User: The target is a winged helix DNA-binding domain-containing protein from Gemmata: MTDREKQPESEDAGRFAYEGLDPVLHSKARIGILTALATHPDGLSFADLTRLCSLTDGNLSRHLDTLAKTEDSKPALVKITKTFQNRRPLTTVVLTSSGRKRFREYLAHLEQVLHDAAEEADATDTAKGKTRPGLAGA

The starting design is a 64-residue minibinder: SRSRAMRRLLRIARRLVRYARRYLDRFARRGRRIDREEARELEEPVDRAERAYDRAIALRRARQ

Predicted complex (target, then binder):
Amino acid sequence: MTDREKQPESEDAGRFAYEGLDPVLHSKARIGILTALATHPDGLSFADLTRLCSLTDGNLSRHLDTLAKTEDSKPALVKITKTFQNRRPLTTVVLTSSGRKRFREYLAHLEQVLHDAAEEADATDTAKGKTRPGLAGA
Amino acid sequence: SRSRAMRRLLRIARRLVRYARRYLDRFARRGRRIDREEARELEEPVDRAERAYDRAIALRRARQ
Repeated sequence: MTDREKQPESEDAGRFAYEGLDPVLHSKARIGILTALATHPDGLSFADLTRLCSLTDGNLSRHLDTLAKTEDSKPALVKITKTFQNRRPLTTVVLTSSGRKRFREYLAHLEQVLHDAAEEADATDTAKGKTRPGLAGA
Repeated sequence: SRSRAMRRLLRIARRLVRYARRYLDRFARRGRRIDREEARELEEPVDRAERAYDRAIALRRARQ
């Protein structure tokens, strides 16, 4: 499944804008970037990220810009550092401590959404109150 | 309705958890010098979310 460049997150994320569910993380590419950075706490180069996440340079650059921005009361998820290595420019990205916390909280919130969906399915069966013979065939 | 909204939430949440799982698995194979303790810290919430999804799907199939 390709990650679309249009803003599909507005379609689903807008209807999904519940407390604790961070819409900046509703992206396959950004989940991949954060997972890579979380498992490499010393950071990764831009080139490493394109390879690990199977992203084009332009695509990665746009996602990193989004992750590096400060939203109203929320600090940036990543820090981008430009240095030199072997007399060549090197862009390195690291997950901030805030970014690590927000990403872990996001995963926990996804778990809660899935748990609530399971509980609602149980409640729906109970709310029917009646076992209808036809429901077994449906 | 609430049921339709919940089904949409279920689909979205499952997709996002699947992305996290796929990337964790990929980095275990391709990542150089991944931090295994950090990987385990991410695997726990992903494991729990996947189990929650499996339970939700099983309940839906029992109703069909």

Where do they meet?

Reply: The binder lays two helices across a mostly helical site. Its first helix covers target Ile31, Thr35 and Leu110, its loop meets target Thr39 and His40, and its second helix runs along target Leu107, Leu114 and Ala118, with salt bridges alongside. All structures here are computed, and every change in binding is a prediction rather than a measurement.

User: What happens with Leu9 to Tyr, Leu16 to Met, Ile34 to Lys and Leu42 to Phe in the binder?

Reply: This candidate scores about level with the start, which remains the current lead. Phe42 extends its reach to target Arg100, Arg104 and Leu107. However, Tyr9 loses target Phe16 and Val113, Lys34 leaves target Thr39 and His40, and the loop's backbone hydrogen bond to Thr39 disappears. Gains and losses may cancel.

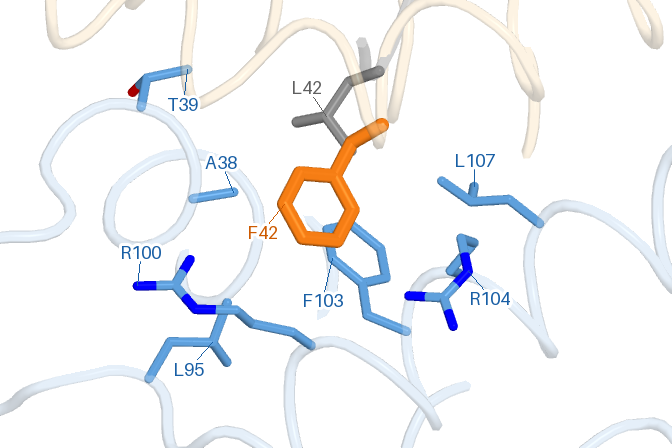
Leu42 to Phe, with the old side chain gray, the new one orange, and target residues including Arg100, Phe103 and Leu107 blue. Dashes in these pictures mark polar contacts in a single prediction; a bond that most other predictions lack is treated as absent in the text.

User: And Arg63 to Asn alone?

Reply: Predicted binding is essentially unchanged, so the swap is not kept. Asn63 still rests against target Asp125, but trades the salt bridge there for a backbone hydrogen bond with target Lys130.

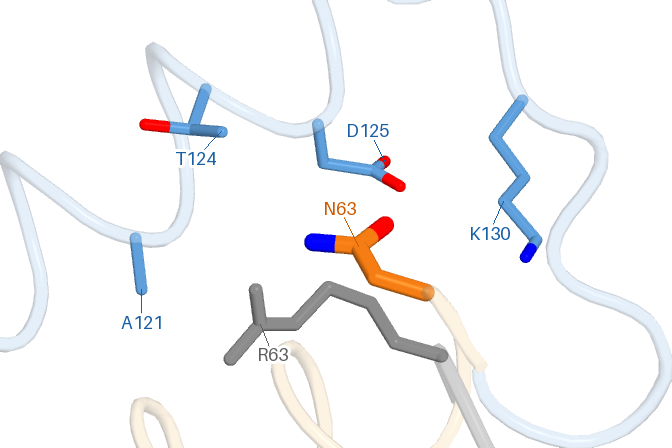
Arg63 to Asn beside target Asp125 and Lys130.

User: What about Pro45 to Asp?

Reply: That is computed to be strongly unfavorable. Like the proline, Asp45 touches target Leu107, and it adds a salt bridge to target Arg104, but binder Val46 loses its contact with Leu107. Placing a charge against a hydrophobic side chain may cost more than the bridge returns.

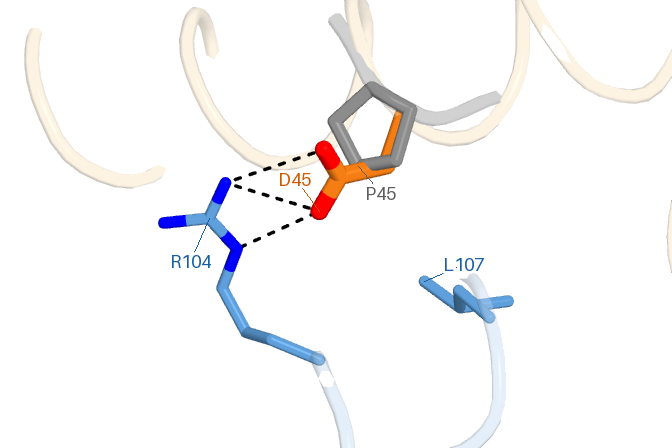
Pro45 to Asp with target Arg104 and Leu107.

User: How do Leu24 to Phe, Gly31 to Asp, Arg32 to Glu and Ala56 to Val fare?

Reply: Together they score far below the current lead. The binder has no reliable placement, so its new contacts cannot be read. Leu24 sits against target Thr35 and Ala56 against target Ala118, where larger side chains might crowd, but no single swap can be blamed.

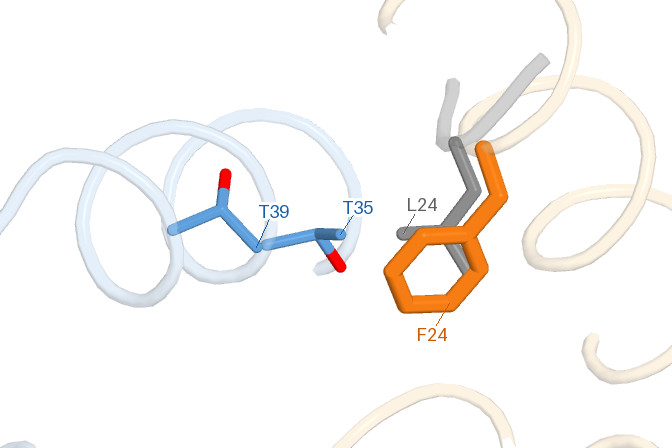
Leu24 to Phe near target Thr35 and Thr39.

User: Suppose we take Arg2 to Lys, Tyr19 to Glu, Leu24 to Tyr and Ile34 to Leu?

Reply: The set is predicted to diminish binding greatly, and the binder sits differently. Glu19 gives up the tyrosine's packing against target Lys28 and Ile31, while position 24 moves from target Thr35 to Ala38, Arg100, Phe103 and Arg104. Leu34 keeps target Thr39 but loses His40, and position 2 stays off the interface. The new contacts apparently do not compensate for the old arrangement.

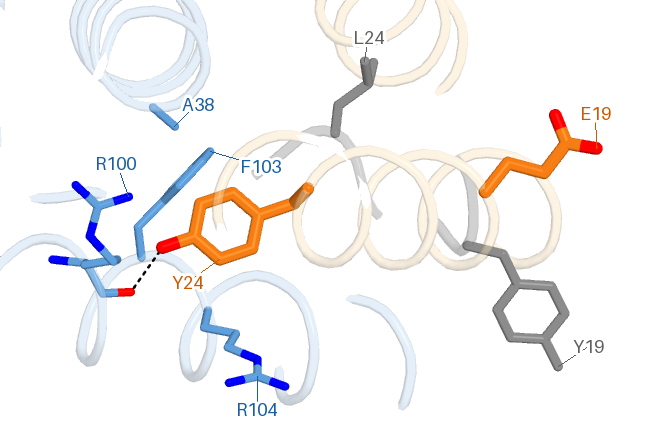
Leu24 to Tyr and Tyr19 to Glu, with the old binder laid onto the new pose, by target Ala38, Arg100, Phe103 and Arg104.

User: What does Val17 to Trp do?

Reply: It scores far below the current lead, with no dependable pose. Valine lies against target Leu110, and the likely explanation is that this space cannot hold a bulky indole ring.

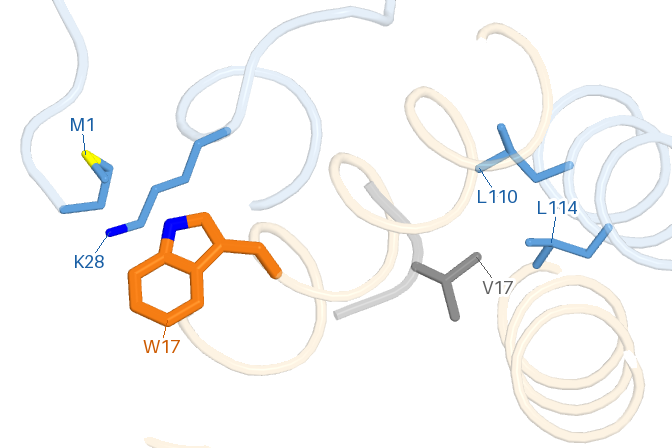
Val17 to Trp, overlaid on the earlier pose, near target Leu110 and Leu114.

User: And Tyr23 to Met, Glu41 to Val and Leu59 to Lys?

Reply: This combination is computed to be very unfavorable. Met23 keeps target Thr35 and reaches Cys53, but loses the ring's contacts with target Lys28 and Gly32. Val41 cannot form glutamate's salt bridge to target Arg104. Lys59 pairs with target Asp122 but leaves Ala118 and Ala121, and binder Arg55 loses its own bridge to Asp122. Any of these losses could contribute.

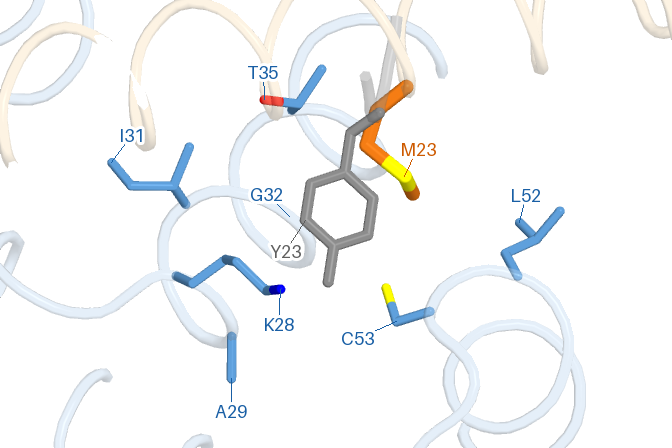
Tyr23 to Met among target Lys28, Gly32, Thr35 and Cys53.

User: What about Gly31 to Asp by itself?

Reply: It is predicted to boost binding, and this candidate becomes the current lead. Glycine only grazes target His40, whereas aspartate hydrogen-bonds to it and rests against target Leu52. Binder Arg33 also gains a salt bridge to target Asp48. A better anchored loop seems to outweigh the second helix's lost contacts, from Val46 to target Leu107 and Arg55 to target Asp122. This swap also appears in an earlier, unfavorable group, so a group's result need not apply to each member.

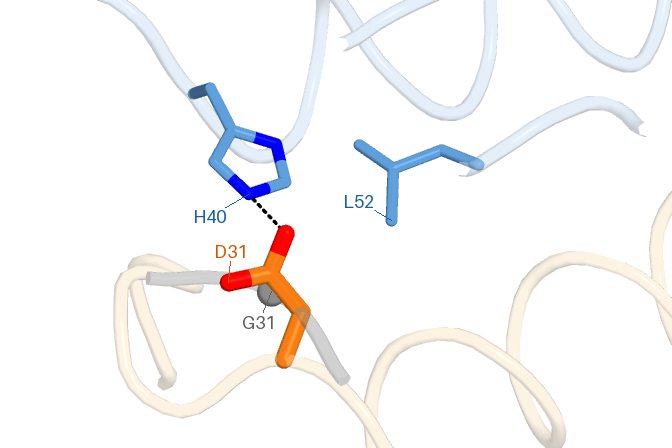
Gly31 to Asp with target His40 and Leu52.

User: From there, how about Met6 to Gln, Ile12 to Phe and Arg63 to Asn?

Reply: The candidate scores above the current lead, and all three swaps carry forward. Gln6 leaves target Ala117 but hydrogen-bonds to target Glu120. Where Ile12 has no stable partner, Phe12 reaches target Pro8, Asp12, Phe16 and His26. Asn63 removes a positive charge near target Lys128 and bonds to the backbone of target Ala121. Since that swap is neutral in the starting design, the other two may matter more, though neither is isolated.

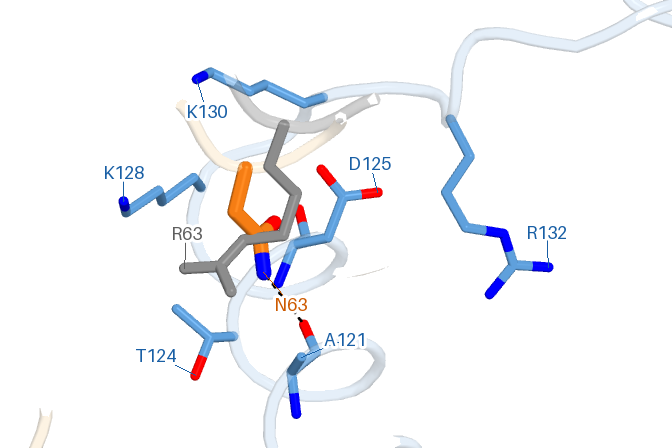
Arg63 to Asn near target Ala121, Asp125 and Lys128.

User: What comes of Ile34 to Val?

Reply: It is computed to be about neutral and is not adopted. The shorter side chain keeps target Thr39 and loses His40, suggesting that the latter contact is dispensable at this position.

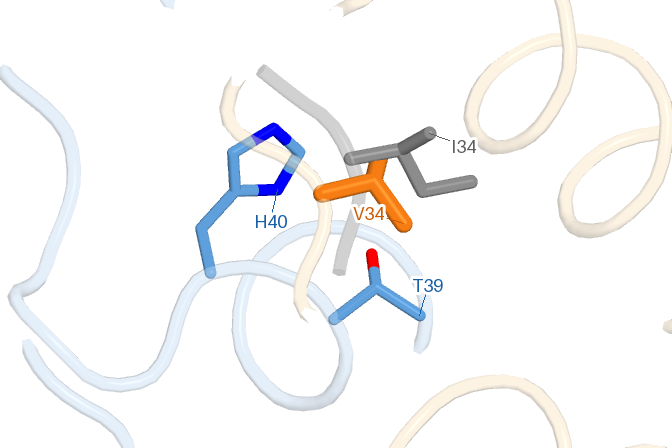
Ile34 to Val beside target Thr39 and His40.

User: And Ile34 to Val together with Arg33 to Gly and Ala52 to Gln?

Reply: These score roughly even with the current lead, which stays. Gly33 gives up the salt bridge to target Asp48, and Val34 again holds only target Thr39. Gln52 keeps target Leu114 and adds His115, so there appears to be room for a longer side chain there.

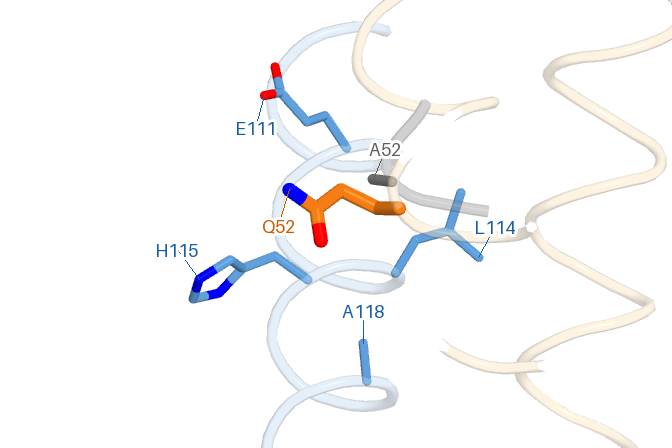
Ala52 to Gln with target Leu114 and His115.

User: How about Phe27 to Trp, Leu42 to Glu, Ala49 to Thr and Arg60 to Glu?

Reply: They are predicted to diminish binding sharply, leaving the binder's placement uncertain. In the current lead, Phe27 fits against target Thr35, Ala36 and Leu52, and Leu42 against target Thr35, Phe103 and Leu107. Ala49 meets target Glu111, while Arg60 hardly reaches the target. An oversized ring or a charge in a nonpolar patch could be responsible.

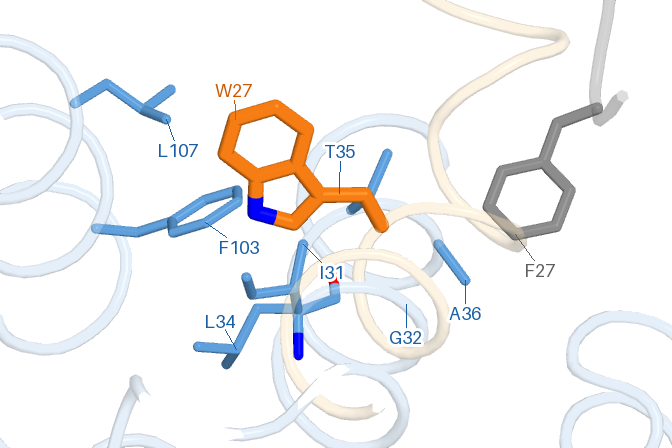
Phe27 to Trp, overlaid on the earlier pose, near target Thr35 and Ala36.

User: What if Tyr19 goes to Trp, with Glu38 to Arg, Glu41 to Arg and Leu42 to Arg?

Reply: That candidate scores far below the current lead, and no trustworthy pose emerges. Glu38 normally pairs with target Arg100, and Glu41 lies near target Arg104, so arginines could be repelled. Position 42 again puts a charge where leucine packs, and tryptophan may disturb Tyr19's fit against target Pro8, Lys28 and Ile31.

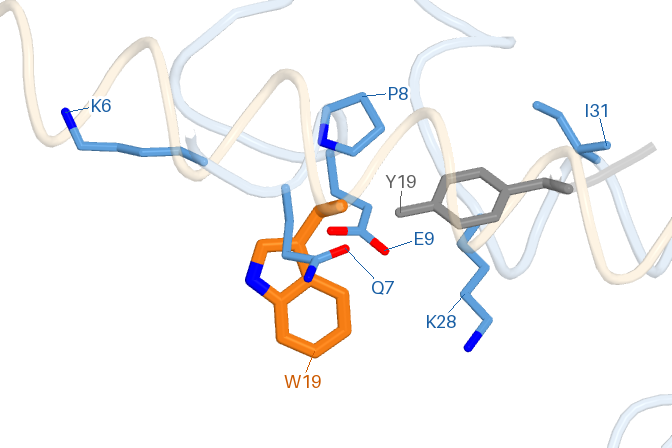
Tyr19 to Trp, overlaid on the earlier pose, with target Pro8, Lys28 and Ile31.

User: And Phe12 to Met, Arg15 to Ala, Arg55 to Ser and Ala56 to Glu?

Reply: The group is computed to be unfavorable. Of the ring's target partners, Met12 retains only His26. Ala15 loses what is only a glancing contact, and Ser55 mostly withdraws from target Ala118, although Glu56 touches both Ala117 and Ala118. Binder Tyr19 also loses target Ile31. Thinner packing is a plausible cause.

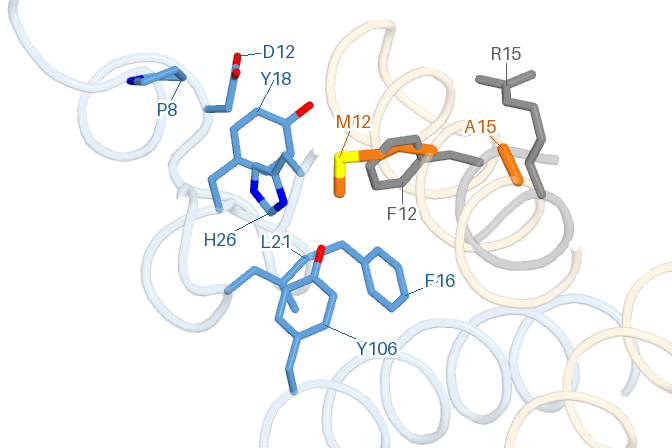
Phe12 to Met and Arg15 to Ala near target Pro8, Asp12, Phe16 and His26.

User: What of Leu9 to Met, Leu16 to Trp, Arg33 to Asn and Arg48 to His?

Reply: These are predicted to diminish binding by a wide margin. Despite its size, Trp16 loses target Pro8, His26 and Tyr106, keeping Ile31 and Leu110. Met9 exchanges target Phe16 and Glu19 for Tyr18. Replacing the arginines also removes salt bridges to target Asp48 and Glu111, so the cause cannot be pinned to one position.

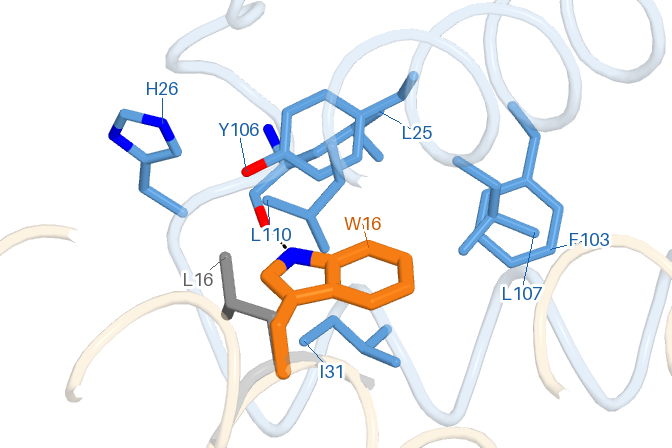
Leu16 to Trp among target His26, Ile31, Tyr106 and Leu110.

User: How do Ala13 to Asp, Asp31 to Arg and Arg48 to His compare?

Reply: They score far below the current lead, without a credible bound arrangement. Ala13 lies against target Leu114, probably a poor setting for a carboxylate. The other swaps replace the side chains that hydrogen-bond to target His40 and pair with target Glu111, which may add to the cost.

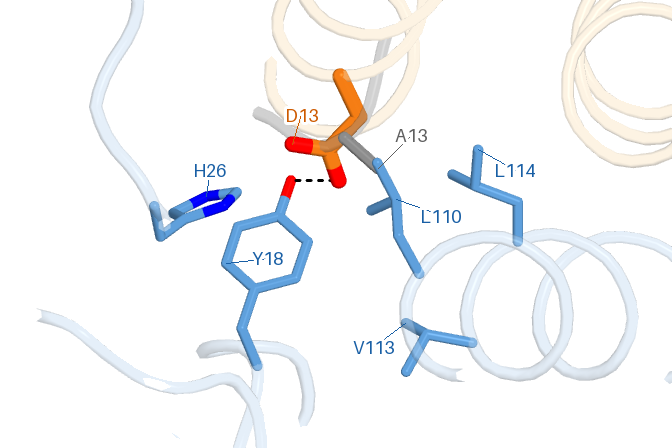
Ala13 to Asp near target Leu110, Val113 and Leu114.

User: And just Arg48 to Lys?

Reply: Predicted binding hardly moves, and arginine stays. Lysine still lies against target Glu111 but forms no salt bridge, suggesting that this bridge contributes little.

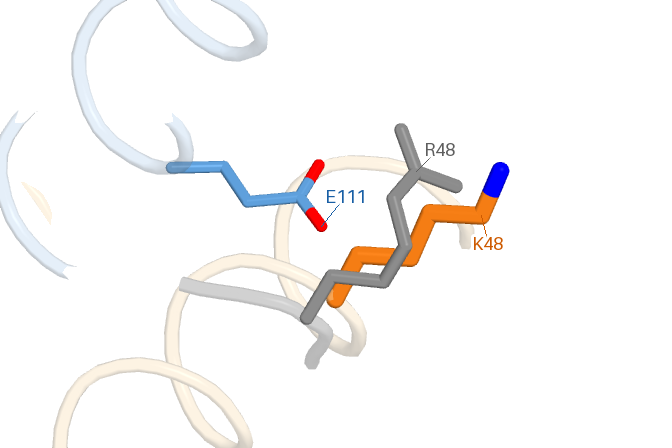
Arg48 to Lys beside target Glu111.

User: What about Tyr23 to Ser?

Reply: This swap is computed to be unfavorable. Serine keeps target Thr35 but no longer covers Lys28 and Gly32. Nearby, binder Leu16 trades target Ile31 and Leu110 for Lys28. The ring seems both to cover the target helix and to support neighboring packing.

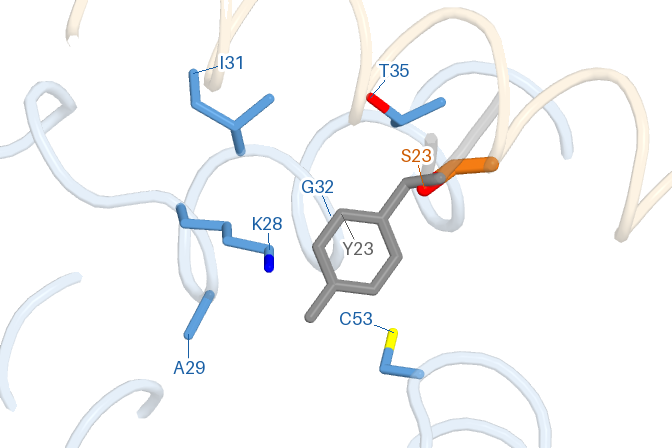
Tyr23 to Ser with target Lys28, Gly32 and Thr35.

User: And Leu10 to Phe, Leu16 to Gln, Arg22 to Glu and Arg33 to Gly?

Reply: Together they are predicted to boost binding, and all are kept. Glu22 forms a salt bridge with target Lys28, where arginine has no stable contact. Phe10 retains target Leu114 and Ala117, and Gln16 holds target Ile31, Tyr106 and Leu110 while releasing Pro8 and His26. Gly33 exchanges the bridge to target Asp48 for a backbone hydrogen bond to target His40. The charge reversal is an appealing explanation, but no candidate tests it alone.

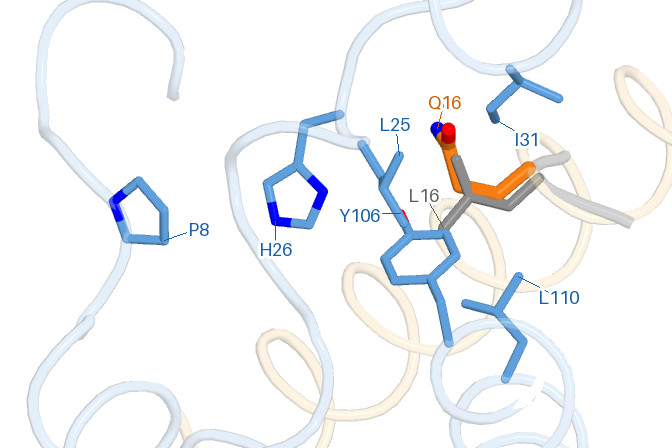
Leu16 to Gln among target Ile31, Tyr106 and Leu110.

User: Which design is best overall?

Reply: That last candidate, which scores far above the start and has a confidently predicted interface. It carries Met6 to Gln, Leu10 to Phe, Ile12 to Phe, Leu16 to Gln, Arg22 to Glu, Gly31 to Asp, Arg33 to Gly and Arg63 to Asn.

Its sequence is: SRSRAQRRLFRFARRQVRYAREYLDRFARRDRGIDREEARELEEPVDRAERAYDRAIALRRANQ

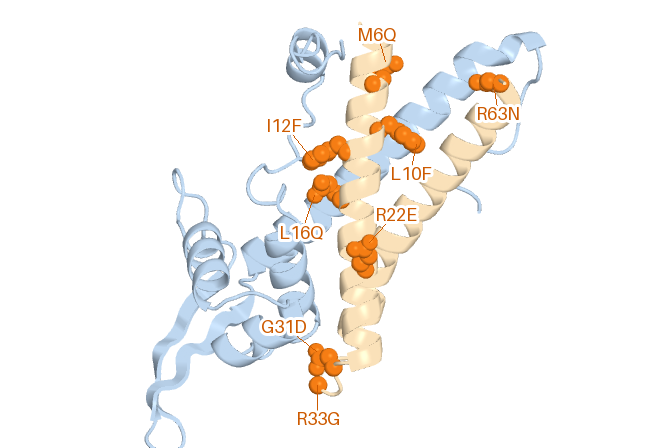
The final complex, with the target pale blue, the binder pale orange and side chains that differ from the start as orange spheres.

User: So what does this target want from a binder?

Reply: The predictions favor a closely fitted, largely nonpolar center. That means compact side chains at binder positions 13 and 17 against target Leu114 and Leu110, and a hydrophobic residue at 42 against target Phe103. The best design also keeps Tyr19, Tyr23, Leu24 and Phe27 over the target helix from Lys28 to Ala36. Among these, single swaps support Val17 and Tyr23 most directly.

Around that center, they favor matched polar groups, most clearly binder Asp31 for target His40. Favorable groups of swaps also support Glu22 opposite target Lys28, Gln6 by target Glu120 and an aromatic ring at position 12 near target His26. Binder Glu38 and Glu41 stay acidic opposite target Arg100 and Arg104, while positions 34 and 48 accept conservative changes.

The predictions argue against great bulk at 17, shrinking the ring at 23 to serine, and aspartate at 45 beside target Leu107. Less directly, they disfavor charges at 13 and 42, and arginines facing the target's own. A new salt bridge appears worthwhile only when the packing around it survives.